# Fitting a helical minibinder to a NOB1 family endonuclease

How can a small protein cover a greasy surface while satisfying the polar groups around it? This site on a NOB1 family endonuclease from a Nitrososphaerales archaeon mixes aromatic and aliphatic side chains with charges and exposed backbone. A binder that displaces water here must make up for the hydrogen bonds that water supplies.

We compare variants of a 73-residue minibinder with the parent sequence, meaning the best design so far. Every structure and binding verdict is a prediction from a modelled interface, not a measurement.

Target sequence: MVAKEEATKTRTLILDATAFYAGVPYTGLECYKTTAEVLKEVTHSGKYLAIINTLIDSKRLVVEEPPSEAYQRVRAAAAETKDISTLSEADLSILALALHYSEKGDVVIVTDDYAVQNVAQTLNIRFTPTMSRGIRRMVRWVQYCPACSQVFGGNMRYCPICGTALKRRIGSSKVVRY

Starting binder: QSEQELIDEMELALELMQRILSEQGEFAREQWDFYSAIVNRMARGHRGFPDSVEARRILDQLQQILRDNQPPN

Folding the sequences together gives this model.
Amino acid sequence: MVAKEEATKTRTLILDATAFYAGVPYTGLECYKTTAEVLKEVTHSGKYLAIINTLIDSKRLVVEEPPSEAYQRVRAAAAETKDISTLSEADLSILALALHYSEKGDVVIVTDDYAVQNVAQTLNIRFTPTMSRGIRRMVRWVQYCPACSQVFGGNMRYCPICGTALKRRIGSSKVVRY
Amino acid sequence: QSEQELIDEMELALELMQRILSEQGEFAREQWDFYSAIVNRMARGHRGFPDSVEARRILDQLQQILRDNQPPN
Repeated sequence: MVAKEEATKTRTLILDATAFYAGVPYTGLECYKTTAEVLKEVTHSGKYLAIINTLIDSKRLVVEEPPSEAYQRVRAAAAETKDISTLSEADLSILALALHYSEKGDVVIVTDDYAVQNVAQTLNIRFTPTMSRGIRRMVRWVQYCPACSQVFGGNMRYCPICGTALKRRIGSSKVVRY
Repeated sequence: QSEQELIDEMELALELMQRILSEQGEFAREQWDFYSAIVNRMARGHRGFPDSVEARRILDQLQQILRDNQPPN
């Protein structure tokens, strides 16, 4: 039973600083977006330079500046909550970028910051915490037979071809779970 | 980047690679390529601190983990 099913997502994943500190882009295989303001905060410590530069060079992380009108709309929405005074410039940049992309398609902000989450909710922008099952499931796991090198999805325990116990690995971008 | 910041980043990469191996038993091809590229950048950064025994020691560990865990494809 070798199954092949393409992942059905064109979702934009936007990372704030908490997602970087939680390690979200370092172990996943997805493409992520962030802003220069977030990277300025994260790279204030020099201990992320090679890691982040490698993510950018491989296009696993794309740095974009949100349009100014998205910033204005975010500030208006944040005024409706008591969170406007607690949002940093990096927080505003992530919300503005997410608002911009929400008009183009599906977007999710990966963040543990409550103020960011509250304003995203007001803007009807989806968000997820850094340790949610949704984030963990975006890393595509496959099972493979070490004896015959066949790849399988789902929760099979044994290779249907040769009976060898299957092992798990992170699959390519086109592998889907079952 | 200071010497201590390079050492701190090397230790972070070591922790991440070890966590992947602990959870998965192996690197996926894309993960190995990613960490190989990171370690190559760190090796270039180490040239700015050639007298750092600690940076050399951790760099050797990182390189050994990559050699020992190269995926079959």

Mutations are always in the binder, and target residues are labelled as such.

## The turn and the first helix

Q: Is a variant with alanine in place of Glu26 and leucine in place of Glu30 a downgrade? Glu26, in the turn, grazes target Tyr144, Arg168 and Arg169; Glu30, on helix 2, rests against target Leu29.

A: Yes, a large predicted downgrade. No reliable binding pose emerges. Losing acids near target arginines may matter, but neither mutation is isolated.

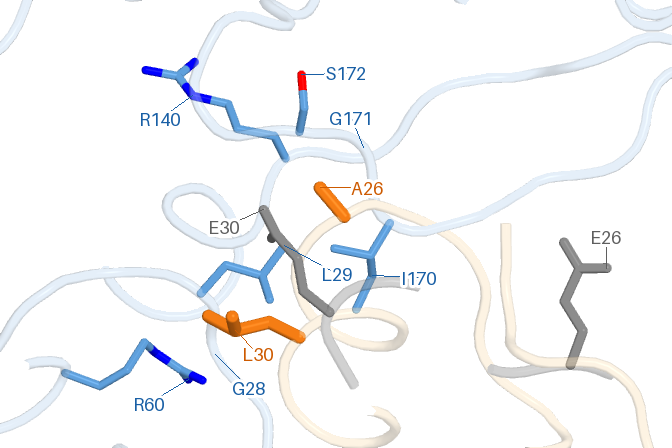
Leucine in place of Glu30 and alanine in place of Glu26, laid onto the parent's pose, with old side chains gray, new ones orange and target residues, including Leu29 and Arg60, blue. These views use one predicted model apiece and draw its polar contacts as dashes; the text counts only contacts that most of the models share.

Q: Do glutamine in place of Glu5 and arginine in place of Leu16 raise binding? On helix 1, Glu5 hydrogen-bonds to the backbone of target Gly46, and Leu16 meets target Tyr26.

A: They don't; predicted binding falls sharply. The model cannot place the binder with confidence, perhaps because burying arginine's charge is costly.

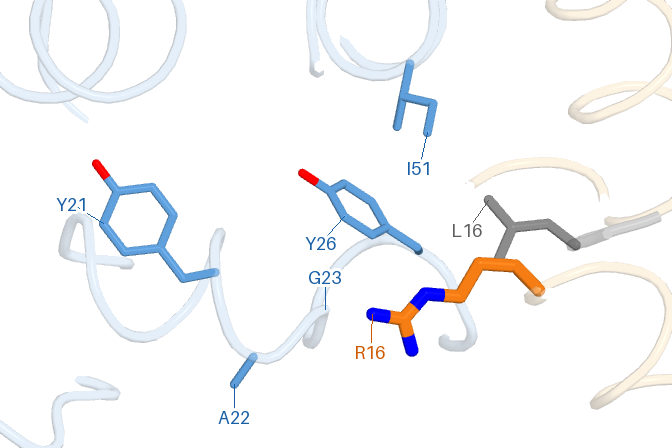
Arginine in place of Leu16, near target Gly23, Tyr26 and Ile51.

Q: Does binding get worse or better with histidine in place of Glu5 and serine in place of Gln31? Glu5 holds target Gly46, while Gln31 brushes target Thr27, Leu29 and Ile170.

A: Worse, the model predicts. The binder shifts, His5 bonds to the backbone of target Ser45, and Ser31 has no lasting partner. These contacts leave the cause unclear.

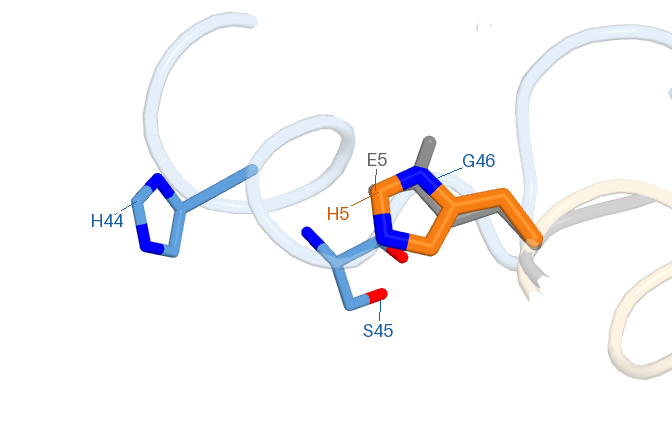
Histidine in place of Glu5 beside target Ser45 and Gly46, with the old binder laid onto the new pose.

Q: In which direction do aspartate in place of Leu16 and tyrosine in place of Arg29 push binding? Leu16 leans on target Tyr26; Arg29 only just reaches target Arg169.

A: Steeply downward in the prediction, with no dependable pose. Like arginine, aspartate may be too charged for position 16.

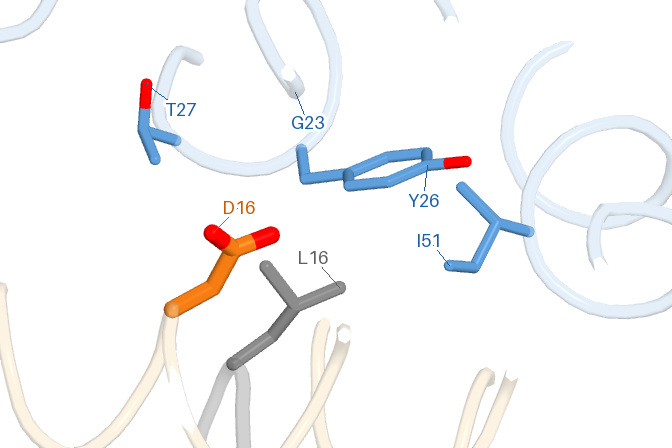
Aspartate in place of Leu16, near target Tyr26 and Thr27.

Q: How do phenylalanine in place of Leu16 and aspartate in place of Glu23 change affinity? Leu16 touches target Tyr26, while Glu23 has no regular partner.

A: They raise predicted affinity greatly, and this variant becomes the parent sequence. In a shifted pose, Phe16 covers target Ala22, Gly23, Tyr26 and Ile135, and Phe34 takes over target Ile51 from Glu9 and Leu12. The broad, nonpolar ring plausibly fills space beside the small alanine and glycine, although two mutations arrive together.

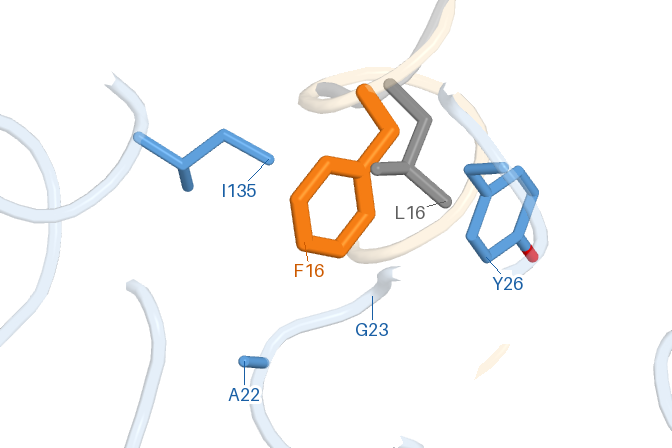
Phenylalanine in place of Leu16 among target Ala22, Gly23, Tyr26 and Ile135, with the old binder laid onto the new pose.

## The central hydrophobic patch and its borders

Q: Should histidine in place of Glu15 with tyrosine in place of Phe34 count as a downgrade? Glu15 skims target Met138 and Ser173; Phe34, on helix 2, sits against target Ile51, Thr54 and Leu55.

A: Yes, a severe one in the model. Tyr34 bonds to the backbone of target Ile51 and His15 reaches target Ile170, but Gln1 and Glu5 lose their bonds to target Gly46. Accommodating the hydroxyl may be what displaces the binder.

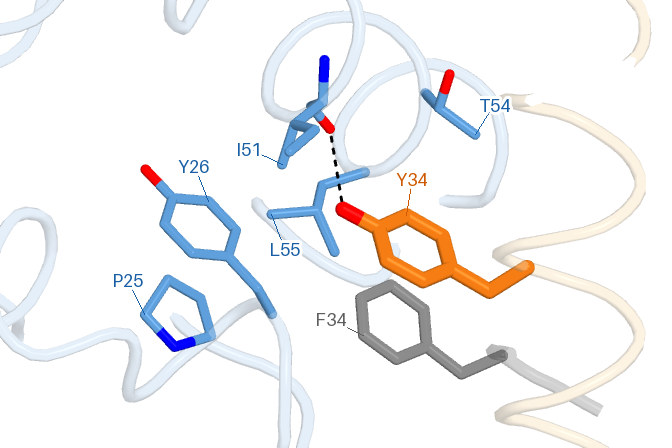
Tyrosine in place of Phe34, beside target Ile51, Thr54 and Leu55.

Q: Do aspartate in place of Glu9 and valine in place of Ala13 raise binding? Glu9 lies along target Lys47 to Ala50, bonding to the backbone of target Leu49 and Ala50; Ala13 touches target Tyr26.

A: They don't; computed binding drops a long way. The pose moves, Asp9 bonds to the backbone of target Tyr48 and Leu49 without glutamate's packing, and Val13 meets target Ile51. Lost packing or valine's bulk could be responsible.

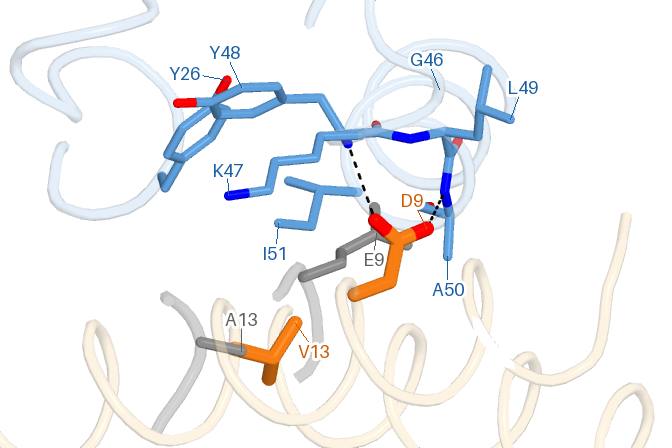
Aspartate in place of Glu9 and valine in place of Ala13, near target Tyr26 and Gly46 to Ile51.

Q: Is binding worse or better with leucine in place of Gln1 and tyrosine in place of Phe16? Gln1 bonds to target Gly46 and touches target Leu49; Phe16 covers the patch around target Gly23.

A: Much worse, by prediction. Leu1 loses touch, Tyr16 moves toward target Thr27 and Ile51, and Glu5 releases target Gly46. The hydroxyl may suit this patch poorly, but leucine's side chain also cannot hydrogen-bond.

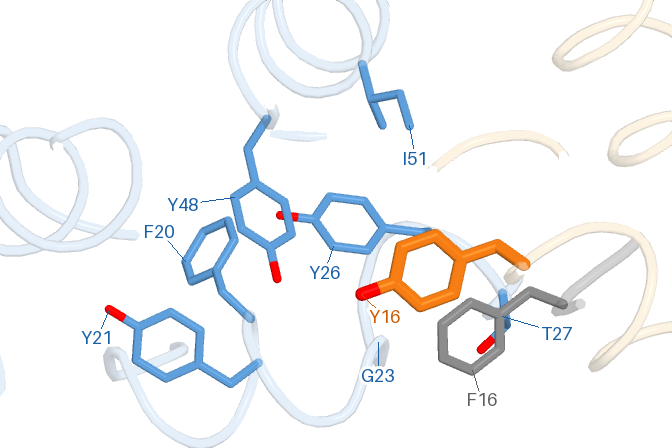
Tyrosine in place of Phe16, near target Gly23, Tyr26, Thr27 and Ile51.

Q: Which way do aspartate in place of Glu11, lysine in place of Glu15 and isoleucine in place of Phe34 push binding? The glutamates make little or no contact; Phe34 meets target Ile51, Thr54 and Leu55.

A: Downward in the model. Asp11 and Lys15 lack steady partners, and in the altered pose Ile34 touches target Arg60 instead. Isoleucine may cover the hydrophobic patch less well than a flat ring.

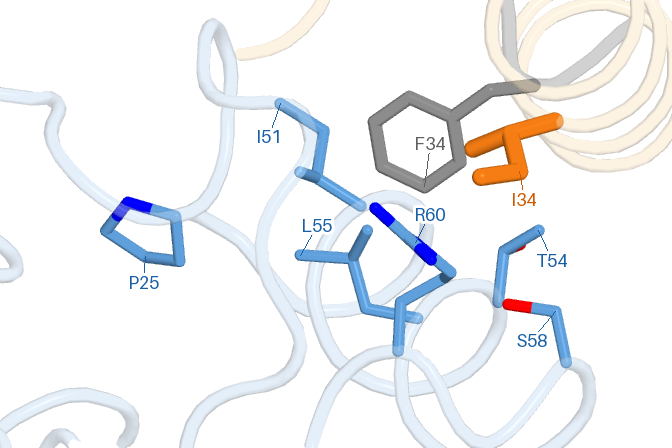
Isoleucine in place of Phe34, with target Ile51, Leu55 and Arg60.

Q: How do glutamate in place of Asp23 and tryptophan in place of Gln31 change affinity? Asp23 has no steady partner; Gln31 now rests on target Leu29.

A: They raise expected affinity, giving a new parent sequence. Trp31 spreads across target Thr27, Gly28 and Leu29, while Glu23 remains free, so the large ring is the likelier cause. Restoring Glu23 without apparent harm also suggests that Phe16 explains the earlier gain.

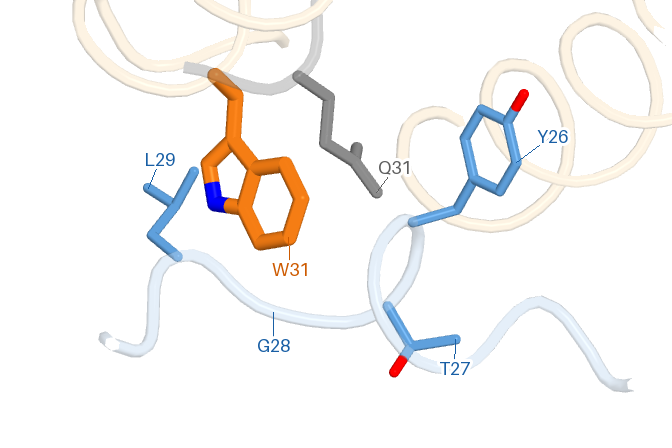
Tryptophan in place of Gln31, alongside target Thr27, Gly28 and Leu29.

## Along both helices and their outer faces

Q: Is the variant with glutamate in place of Gln4, isoleucine in place of Leu12 and arginine in place of Met42 a downgrade? Gln4 has no regular contact, Leu12 touches target Tyr26 and Met138, and Met42 covers target Ala50.

A: Yes, a large computed downgrade. The binder moves, Glu4 stays free, Ile12 meets target Lys47 and Tyr48, and Arg42 scarcely reaches target Ala50. Arginine may be a poor cover for that methyl group, and branched isoleucine may disturb helix 1.

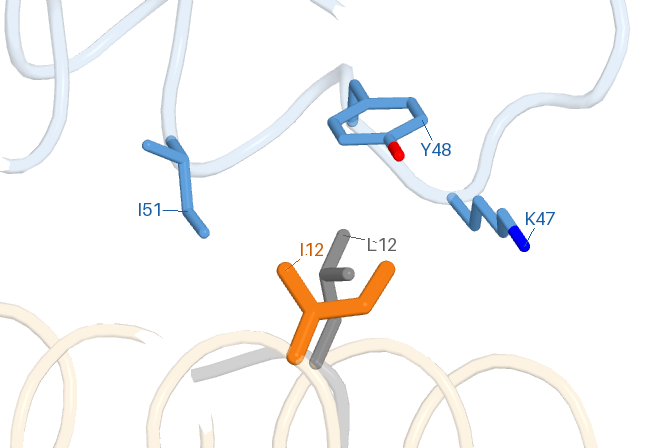
Isoleucine in place of Leu12 near target Lys47 and Tyr48, with the old binder laid onto the new pose.

Q: Do tyrosine in place of Glu9 and lysine in place of Phe16 raise binding? Glu9 bonds to the backbone of target Leu49 and Ala50; Phe16 contacts target Gly23, Tyr26, Thr27 and Ile135.

A: They don't; predicted binding is far lower, and no convincing pose remains. Charge at position 16 is again suspect, and tyrosine may crowd the target backbone.

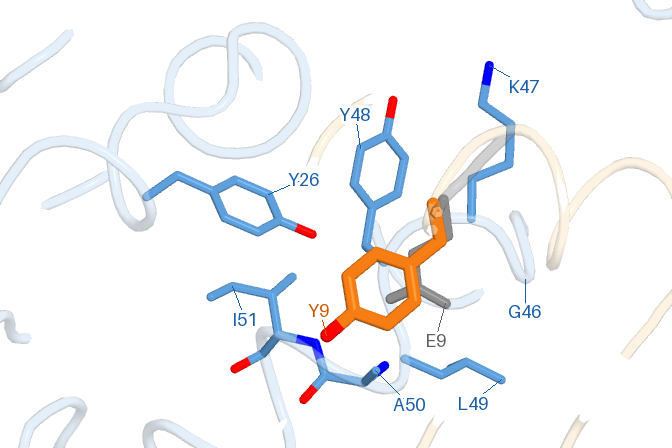
Tyrosine in place of Glu9, laid onto the parent's pose beside target Gly46 to Ile51.

Q: Does binding worsen or improve with alanine in place of Glu15 and asparagine in place of Ile38? Glu15 has no lasting contact; Ile38 nestles against target Tyr26, Ile51 and Thr54.

A: It is expected to worsen greatly. The model settles on no trustworthy pose, plausibly because a polar amide replaces a central hydrophobic contact.

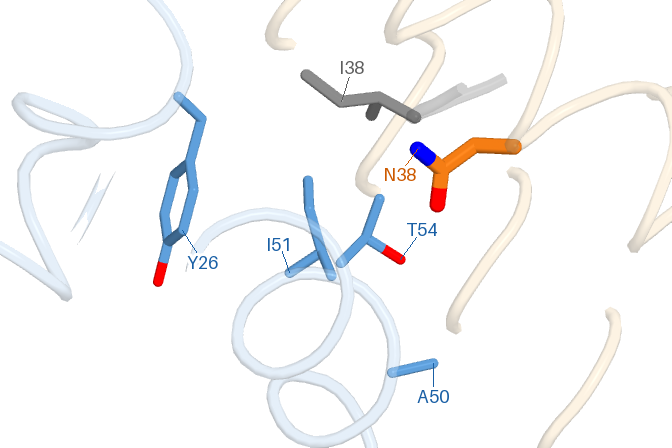
Asparagine in place of Ile38, near target Tyr26, Ile51 and Thr54.

Q: In which direction do asparagine in place of Glu11 and valine in place of Ala13 push binding? Glu11 has no steady partner; Ala13 touches target Tyr26.

A: Downward, as modelled. Asn11 stays free and Val13 meets target Ile51, while Phe34 loses that contact and Ile38 loses target Tyr26. Both Val13 variants shift the pose, suggesting there is little room here.

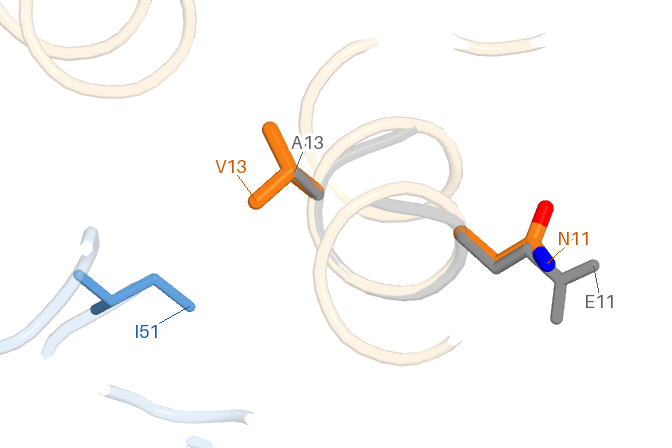
Valine in place of Ala13 and asparagine in place of Glu11, shown with target Ile51 and the old binder laid onto the new pose.

Q: How do asparagine in place of Glu9, glutamine in place of Trp31 and leucine in place of Ile38 change affinity? Glu9 bonds to target Leu49 and Ala50, Trp31 covers target Thr27 to Leu29, and Ile38 meets target Tyr26, Ile51 and Thr54.

A: They raise predicted affinity, and all three enter the parent sequence. Asn9 bonds to the backbone of target Gly46, Leu49 and Ala50, and Gln31 to that of target Thr27. Leu38 contacts target Ala50, Ile51 and Thr54, while Gln1 lets go as the pose shifts. Unlike the similarly sized aspartate, asparagine both donates and accepts hydrogen bonds. That may help, but no mutation earns sole credit.

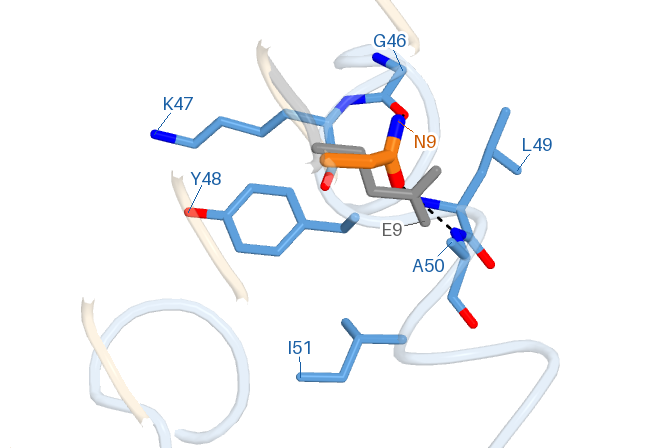
Asparagine in place of Glu9 beside target Gly46, Leu49 and Ala50, with the old binder laid onto the new pose.

Q: Is phenylalanine in place of His46 with arginine in place of Gln70 a downgrade? Neither His46, on helix 2, nor Gln70, in the tail, steadily touches the target.

A: No, essentially a lateral move in the prediction, so the parent sequence stays. Neither replacement engages the target, which probably explains the tie.

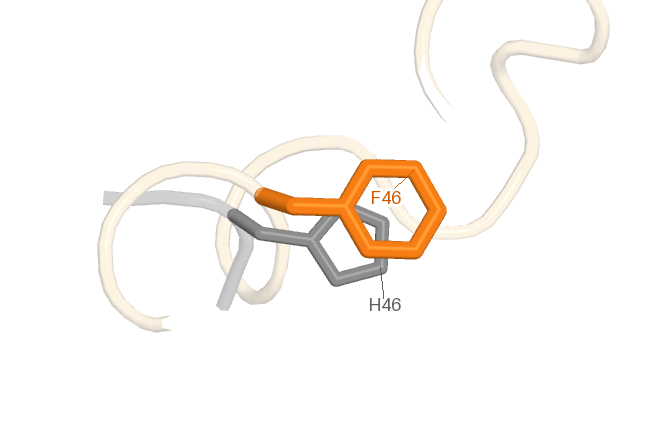
Phenylalanine in place of His46, with no target residue close enough to draw.

## What this target wants from a binder

The best design overall is predicted to bind far better than the start, with a confidently modelled interface. It carries asparagine in place of Glu9, phenylalanine in place of Leu16 and leucine in place of Ile38.

Final binder: QSEQELIDNMELALEFMQRILSEQGEFAREQWDFYSALVNRMARGHRGFPDSVEARRILDQLQQILRDNQPPN

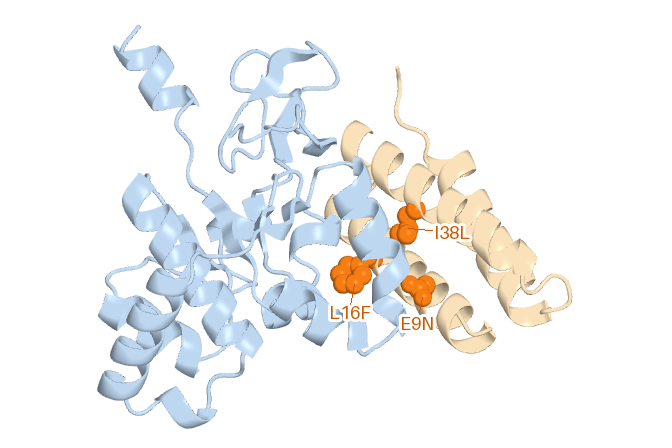
The whole final complex, with the target pale blue, the binder pale orange and side chains that differ from the start as orange spheres.

The predictions favor a nonpolar center: phenylalanine at binder position 16 against target Gly23 and Tyr26, another at 34 over target Ile51, Thr54 and Leu55, and an aliphatic side chain at 38. Leu12 and Met42 flank these, with a small alanine at 13.

At the edges, they favor hydrogen bonds to target backbone: Asn9 to target Gly46, Leu49 and Ala50, Gln31 to target Thr27, and Tyr35 to target Tyr26. Position 31 also accepts tryptophan. Arg41 forms a salt bridge with target Asp57, though neither it nor Tyr35 is varied here.

Because mutations come in groups, the cautions are inferences. The predictions argue against charge at 16, tyrosine at 16 or 34, branched isoleucine at 34, valine at 13, aspartate or tyrosine at 9, and a polar side chain at 38.